# A nanobody against a Flavobacteriaceae 4a-hydroxytetrahydrobiopterin dehydratase

The surface covered by this nanobody lay across two helical stretches of 4a-hydroxytetrahydrobiopterin dehydratase from a Flavobacteriaceae bacterium, one near each end of the chain. Together with neighbouring strand and loop residues, it offered a mixture of glutamates and hydrophobic side chains.

Target sequence: MTLYTSNTYAIALEEAAEHWHWLNGALNAEFLFLDFKEAFAFMQQVANLAENHQHHPDWQNIYNKVQIRLHTHDQKAVTDLDIELAKSISALYEKLISAKI

Starting nanobody: EVQLVESGGGLVQAGGSLRLSCAASGSISTYLASRWYRQAPGKQRELVASISDTGIIYYVDSVKGRFTISRDNAENTLYLQMNSLKPEDTAVYYCWDRRYGRGPFIYWGQGTQVTVSS

Predicted complex (target, then binder):
Amino acid sequence: MTLYTSNTYAIALEEAAEHWHWLNGALNAEFLFLDFKEAFAFMQQVANLAENHQHHPDWQNIYNKVQIRLHTHDQKAVTDLDIELAKSISALYEKLISAKI
Amino acid sequence: EVQLVESGGGLVQAGGSLRLSCAASGSISTYLASRWYRQAPGKQRELVASISDTGIIYYVDSVKGRFTISRDNAENTLYLQMNSLKPEDTAVYYCWDRRYGRGPFIYWGQGTQVTVSS
């Protein structure tokens, strides 16, 4: 299990890095949608990803905004689990915004 | 609404340098990210580099150390400095913007040709 830092997380995320930033020892992202229905649909799909990864976000939704915070609680760190889930979430988001075009 | 116009492409010998520019005009939408893509003849368009609104940068392995992406936010202009060019870098280069307004918007430039001769 690799532990990540504010200097190493972005390289590990590769192209997904544009969505995530380091804040208080965690990966953080904010995803904006047209309305609540689109935001909630995204969250339902993220929930499926989280179950498949067996790793779950600390997150919230405010109308059209979904805020996601990832870290590995029992390691008190960002680990490979956070990186892999972040990549999956970003790929999902990219697919959703591409379909609208 | 937003128009992206690339410039700076051309013919250059291997080992040379070019600087591509992409000027954004028209819009009022919130900037989220910019990317450079390229497409060689007969190949699929591929990501080259990206830069986020917070300055996080990514490069594909084939250009790391040779290419530098940057953005002048005040001028709404994206750049790609291409050094140590190789014939395999020959492609049409496209700029790409993601912006937020009435939903997420993606904008493409028209492309600029880069040809690297041996």

None of these binders was made or assayed, so structures and outcomes alike were computed. Numbering runs sequentially along each chain and follows no antibody scheme.

In the starting model, binder R35 in CDR1 formed salt bridges with target E18 and E94, and R98 in CDR3 also paired with target E18. From CDR2, S52 rested against target E18, I56 against target A17, and Y58 against target E14 and E15. CDR3 also placed Y100 on target L32 and I106 on target I97. Each mutant was built on the running best, initially this design.

## CDR3 and the C-terminal helix

P104V, in CDR3, came out ahead in the prediction. The proline had made no lasting contact with the target, whereas valine settled against target L32 and I97, and binder A33 gained a contact with target E18. A branched aliphatic side chain probably suited this hydrophobic patch, although freeing the backbone from proline may also have helped. The mutation was carried forward.

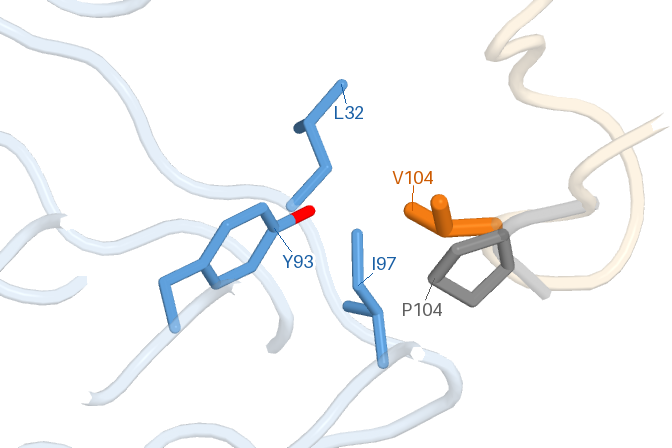
P104V beside target L32, Y93 and I97, with the old side chain gray, the new one orange and target residues blue. In every panel, a dashed line is a polar contact in that particular model; the text goes by what most predictions agree on, which may be fewer bonds.

## Around target E18

The CDR2 pair S52G and Y58F was predicted to be very damaging. Phenylalanine kept the tyrosine's contacts with target E14 and E15, but glycine only grazed target E18, where serine had sat snugly. That loss made S52G the likelier culprit, though this mutant did not separate the two.

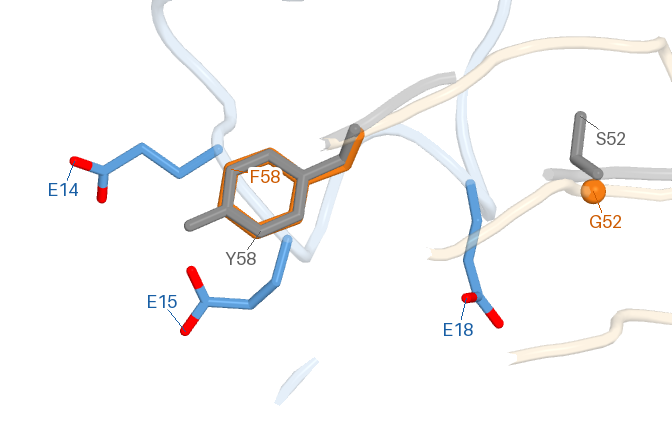
Y58F and S52G with target E14, E15 and E18.

Combining L32W in CDR1 with R98Y in CDR3 left the binder far behind in the prediction. In the running best, binder L32 had only brushed the target's own L32. R98, however, had formed salt bridges with target E18 and E94, hydrogen-bonded to target H19 and leaned on target Y93 and I97. The mutant could not be placed reliably. Losing a positive charge between two glutamates was a plausible cause, but the bulky tryptophan could have contributed.

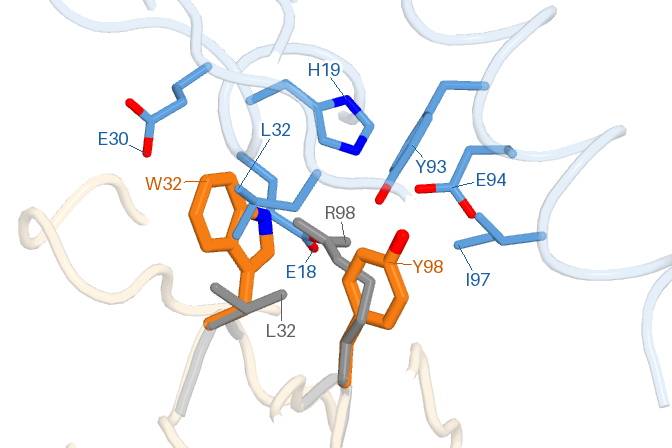
R98Y and L32W laid onto the earlier design's pose, with target E18, H19, L32, Y93, E94 and I97.

S50Y with I56L, both in CDR2, was far inferior by the score. S50 had lain at the fringe of target E18 and I56 against target A17, and the mutant had no convincing binding mode. A tyrosine may have been too large for the serine's place, or leucine the wrong shape for the isoleucine's.

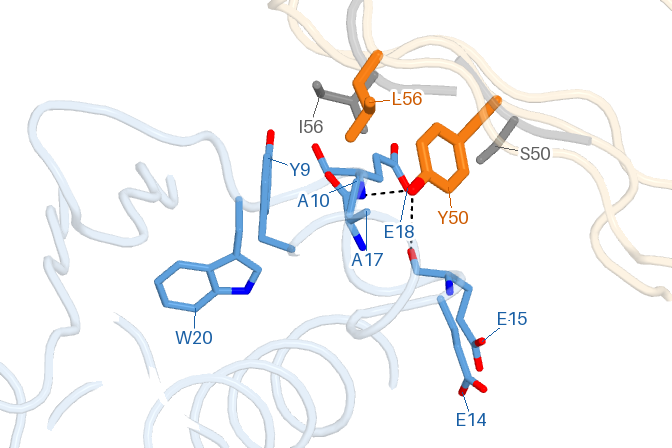
S50Y and I56L among target residues including E14, E15, A17 and E18.

## Target L32 and the surface under CDR2

Y100F, in CDR3, came out about level with the running best and was not kept. The ring still lay on target L32, while the hydrogen bond to target N64 disappeared with the hydroxyl. That bond apparently added little, as often happens when water can satisfy the same groups.

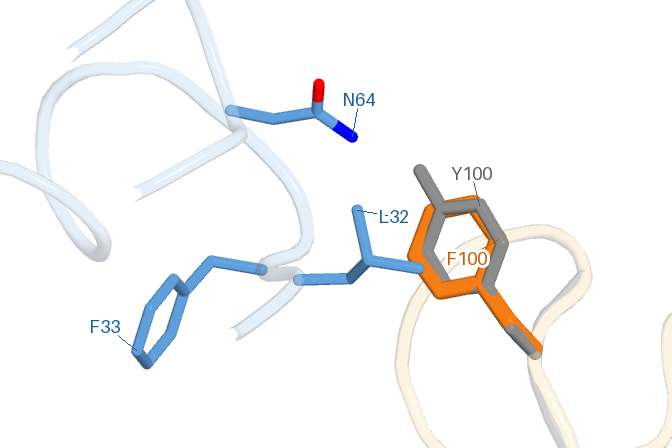
Y100F with target L32, F33 and N64.

Together, I56V and Y58F in CDR2 were predicted to stabilize the complex, and both joined P104V in the running best. V56 still met target A17 and F58 still covered target E14 and E15, while binder I106 lost its close contact with target I97. These contacts did not explain the gain, and neither mutation could be credited alone. The result did show that F58 could be accommodated, strengthening the earlier suspicion of S52G.

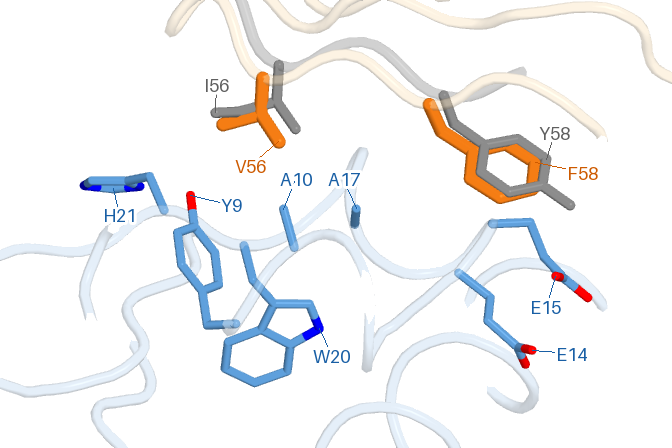
I56V and Y58F with target residues including E14, E15, A17 and H21.

The next mutant paired T54N in CDR2 with Y100F and was superior by the score, so both were retained. Asparagine lay against target H21 as threonine had. F100 again kept target L32 and gave up the bond to target N64, and binder V104 eased away from target L32. Since Y100F alone had been neutral, T54N probably supplied the gain, although the background had changed in between and no new contact accounted for it.

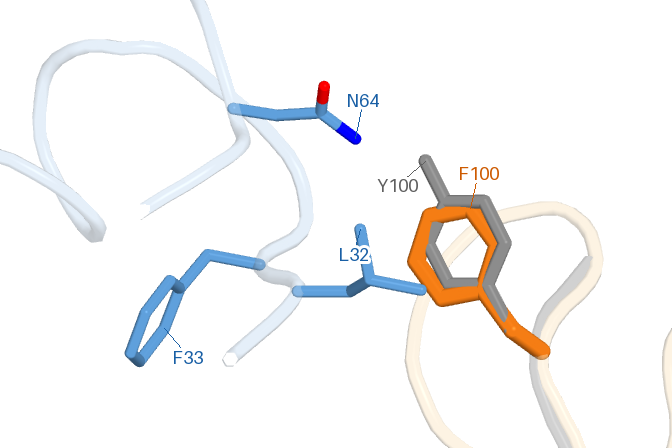
The Y100F mutation of this pair, beside target L32, F33 and N64.

## Over target E14 and E15

S52G combined with F58M was predicted to destabilize the complex severely. These CDR2 positions had supported target E18 and the target E14–E15 pair, respectively, and no dependable arrangement emerged for the mutant. Glycine was already suspect, but exchanging a flat ring for flexible methionine could also have been costly.

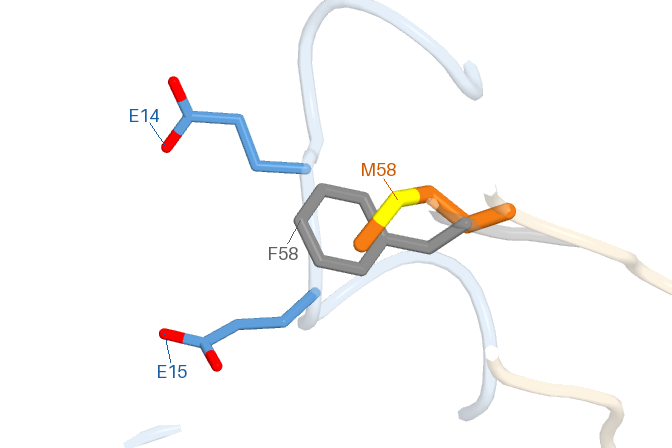
F58M with target E14 and E15.

On its own, F58N fell far behind in the prediction. The phenyl ring had lain across target E14 and E15, whereas with asparagine the binder's position became uncertain. Glutamates carry methylene groups beneath their charged tips, and a broad ring probably covered these in a way that a short polar amide could not.

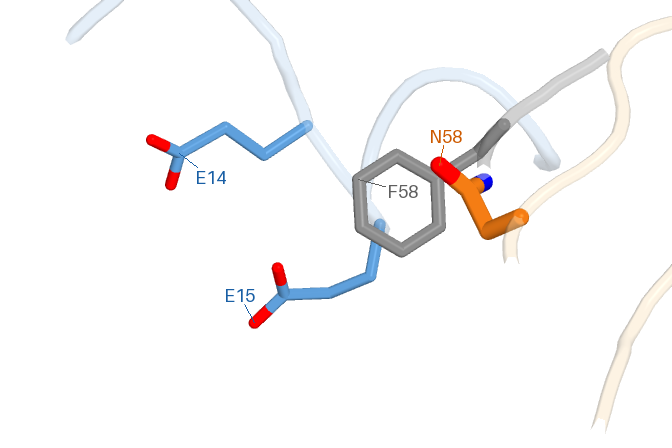
F58N with target E14 and E15.

## Aliphatic contacts along the helices

A mutant carrying N54D in CDR2 and V104T in CDR3 was much inferior by the score. N54 had rested on target H21, and V104 by then only skimmed target L32, Y93 and I97. The mutant gave no trustworthy complex. Aspartate brought negative charge toward an acidic surface, and threonine put a hydroxyl beside a hydrophobic patch, so either could have been responsible.

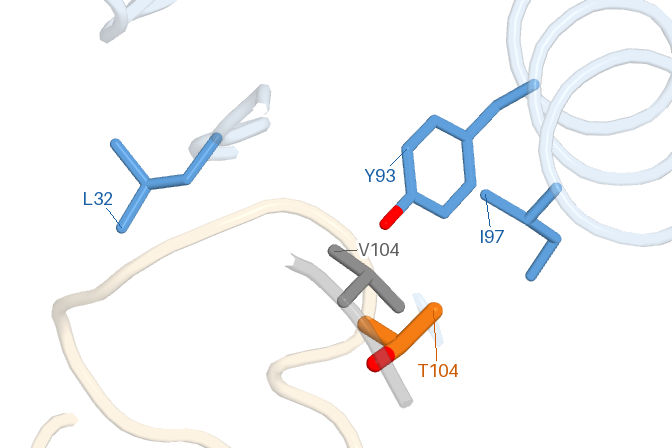
V104T with target L32, Y93 and I97.

The single CDR2 mutation V56L was predicted to be highly damaging. Valine had fitted against target A17 and H21, but the leucine mutant found no well-defined seat. Isoleucine, which is the same size as leucine, had been accommodated here, so the position seemed to need a β-branched shape. I56L might therefore have sufficed to explain the earlier result with S50Y.

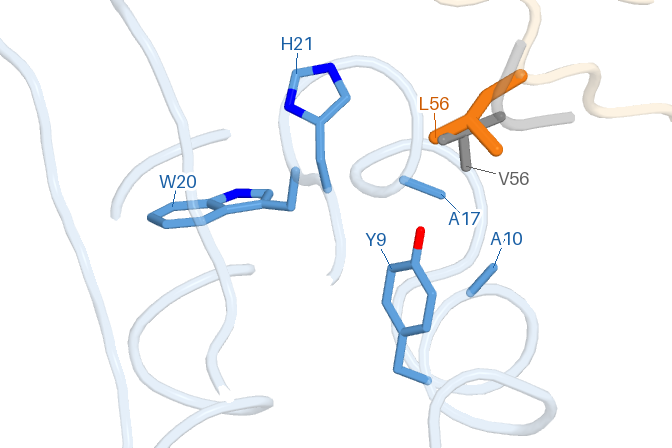
V56L with target Y9, A10, A17, W20 and H21.

In CDR3, I106G came out far behind the running best. The isoleucine had retained only a glancing contact with target I97, yet without it the binder could not be docked with confidence. So light a contact hardly explained the loss; glycine may have loosened the loop or removed packing within the nanobody.

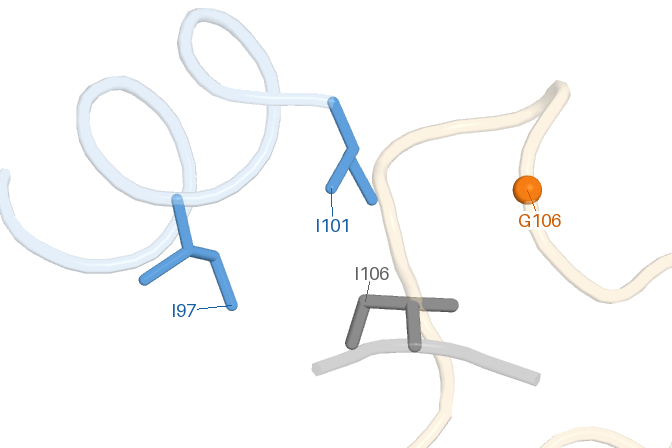
I106G laid onto the earlier design's pose, beside target I97 and I101.

I106P was predicted to destabilize the complex greatly. The same marginal contact with target I97 was at stake, and again the binding mode was unresolved. Glycine and proline both tend to disrupt extended backbone structure, which suggested that I106 helped maintain the shape of CDR3.

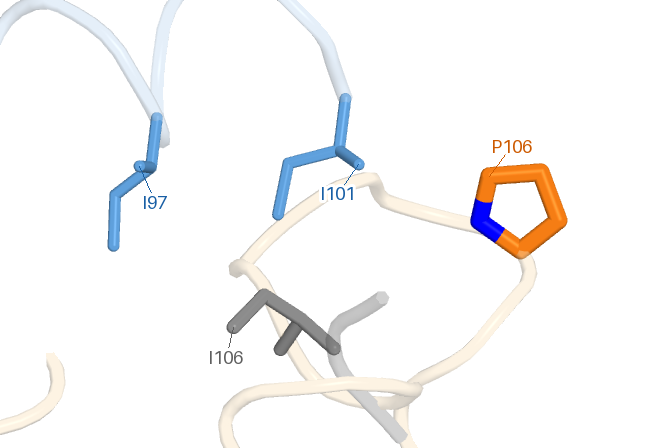
I106P laid onto the earlier design's pose, beside target I97 and I101.

With V56F in CDR2 and W96H in CDR3, the design was far inferior by the score. V56 had contacted target A17 and H21, while W96 had scarcely reached target E18. No reliable geometry remained to inspect. Phenylalanine lacked the β-branch apparently preferred at 56, but replacing the tryptophan could equally have disturbed the base of CDR3.

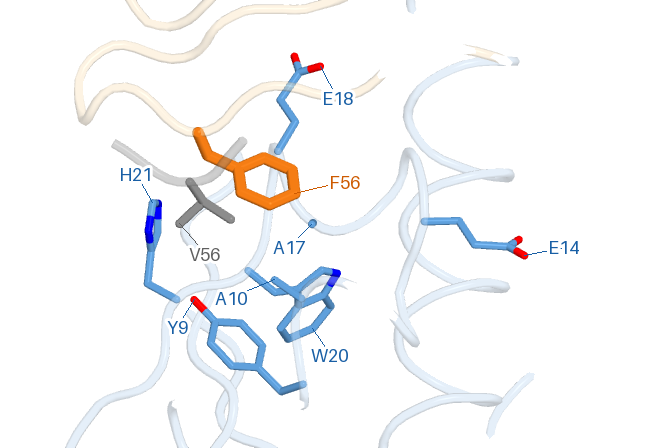
V56F among target residues including A17, E18, W20 and H21.

## From target E18 to H21

The prediction put S50P, in CDR2, far behind. Serine had made only slight contact with target E18, and the mutant had no settled orientation on the target. Proline removes a backbone hydrogen-bond donor and may have distorted the strand leading into the loop.

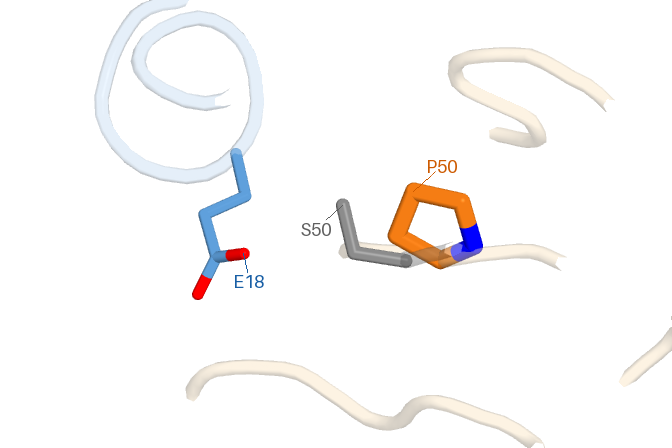
S50P with target E18.

N54H, also in CDR2, was predicted to be advantageous and entered the running best. Histidine kept the asparagine's partner, target H21. Its ring may have offered a broader face to the target's imidazole, although the contacts alone did not establish stacking.

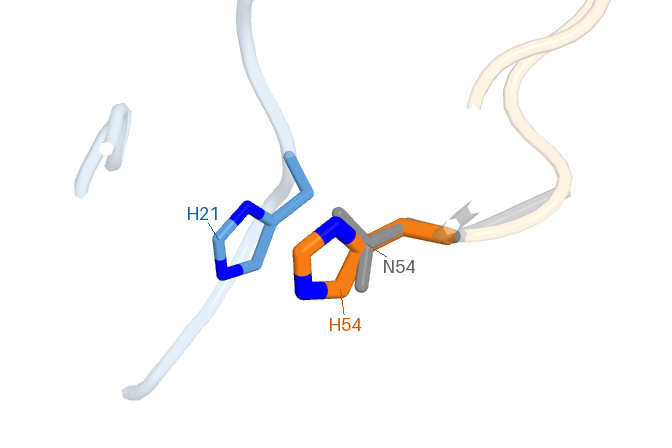
N54H with target H21.

For S50E, the prediction was a strongly destabilized complex. Where serine had just reached target E18, glutamate left the binder without a credible placement. Repulsion between carboxylates was a reasonable explanation. Taken with the proline and tyrosine mutants, however, the result suggested more broadly that this position needed a small residue with an ordinary backbone.

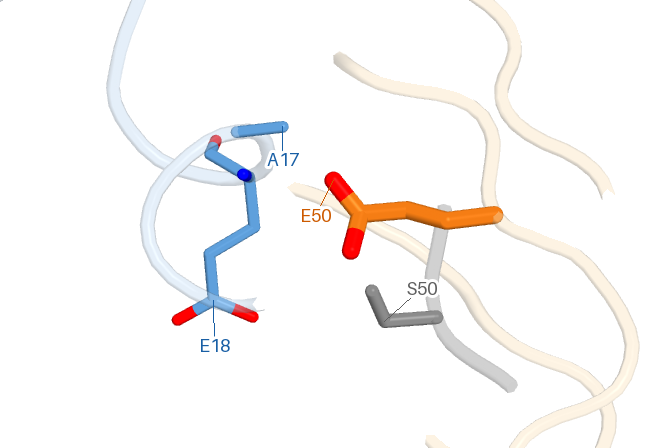
S50E with target A17 and E18.

H54Y in CDR2 together with R98Y in CDR3 was predicted to be severely damaging. H54 had lain against target H21, while R98 had paired with target E18 and leaned on target Y93. The mutant's interface could not be modelled reliably. Both mutants containing R98Y had now fared badly, which pointed to the lost salt bridge, although that mutation was never made alone.

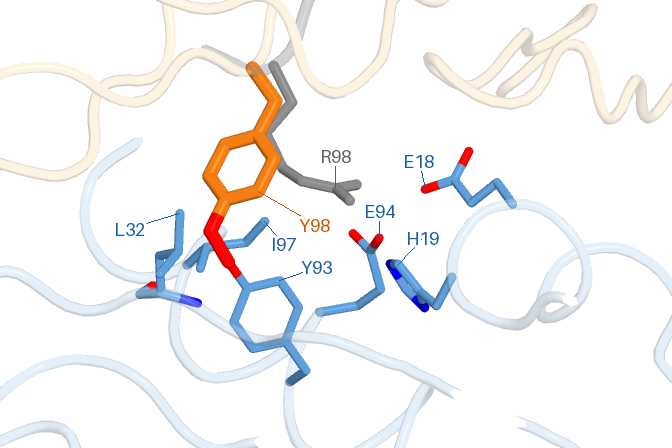
R98Y with target E18, H19, L32, Y93, E94 and I97.

## The interface as a whole

The overall best design carried T54H, I56V, Y58F, Y100F and P104V. It came out far ahead of the starting nanobody in the prediction, with a confidently modelled interface.

Final sequence: EVQLVESGGGLVQAGGSLRLSCAASGSISTYLASRWYRQAPGKQRELVASISDHGVIFYVDSVKGRFTISRDNAENTLYLQMNSLKPEDTAVYYCWDRRFGRGVFIYWGQGTQVTVSS

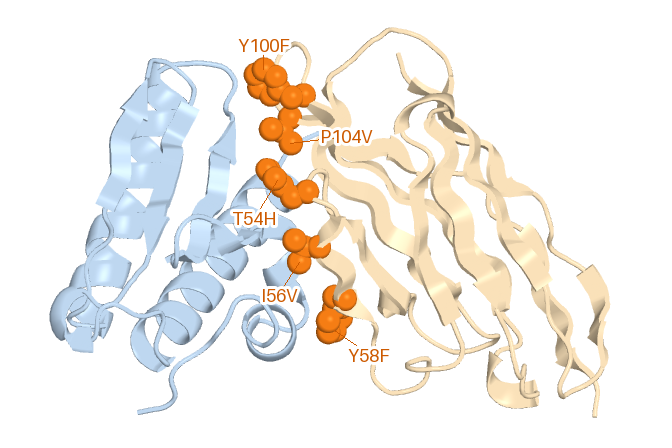
The whole final complex, with the target pale blue, the binder pale orange and side chains that differ from the start as orange spheres.

The predictions favored a binder organized around target E18. Binder R35 and R98 formed salt bridges to it, with A33 and S52 close against it, while R35 also paired with target E94 and R98 rested on target Y93. R35 and A33 were never mutated, and S52 and R98 changed only in double mutants, so the case for keeping them rested partly on the modelled structure.

Around that charged centre, the preferred binder residues were histidine at 54 against target H21, β-branched valine at 56 against target A17, and an aromatic ring at 58 over target E14 and E15. In CDR3, the ring at 100 needed no hydroxyl and finished against target L32 and F33. Valine was favored over proline at 104, even though its direct contacts later faded.

The predictions argued against leucine at 56, asparagine at 58, proline or glutamate at 50, and glycine or proline at 106, and less directly against glycine at 52 and tyrosine at 98. They favored leaving binder S50 and I106 in place: both made little contact with the target, yet every replacement tried carried a large predicted cost.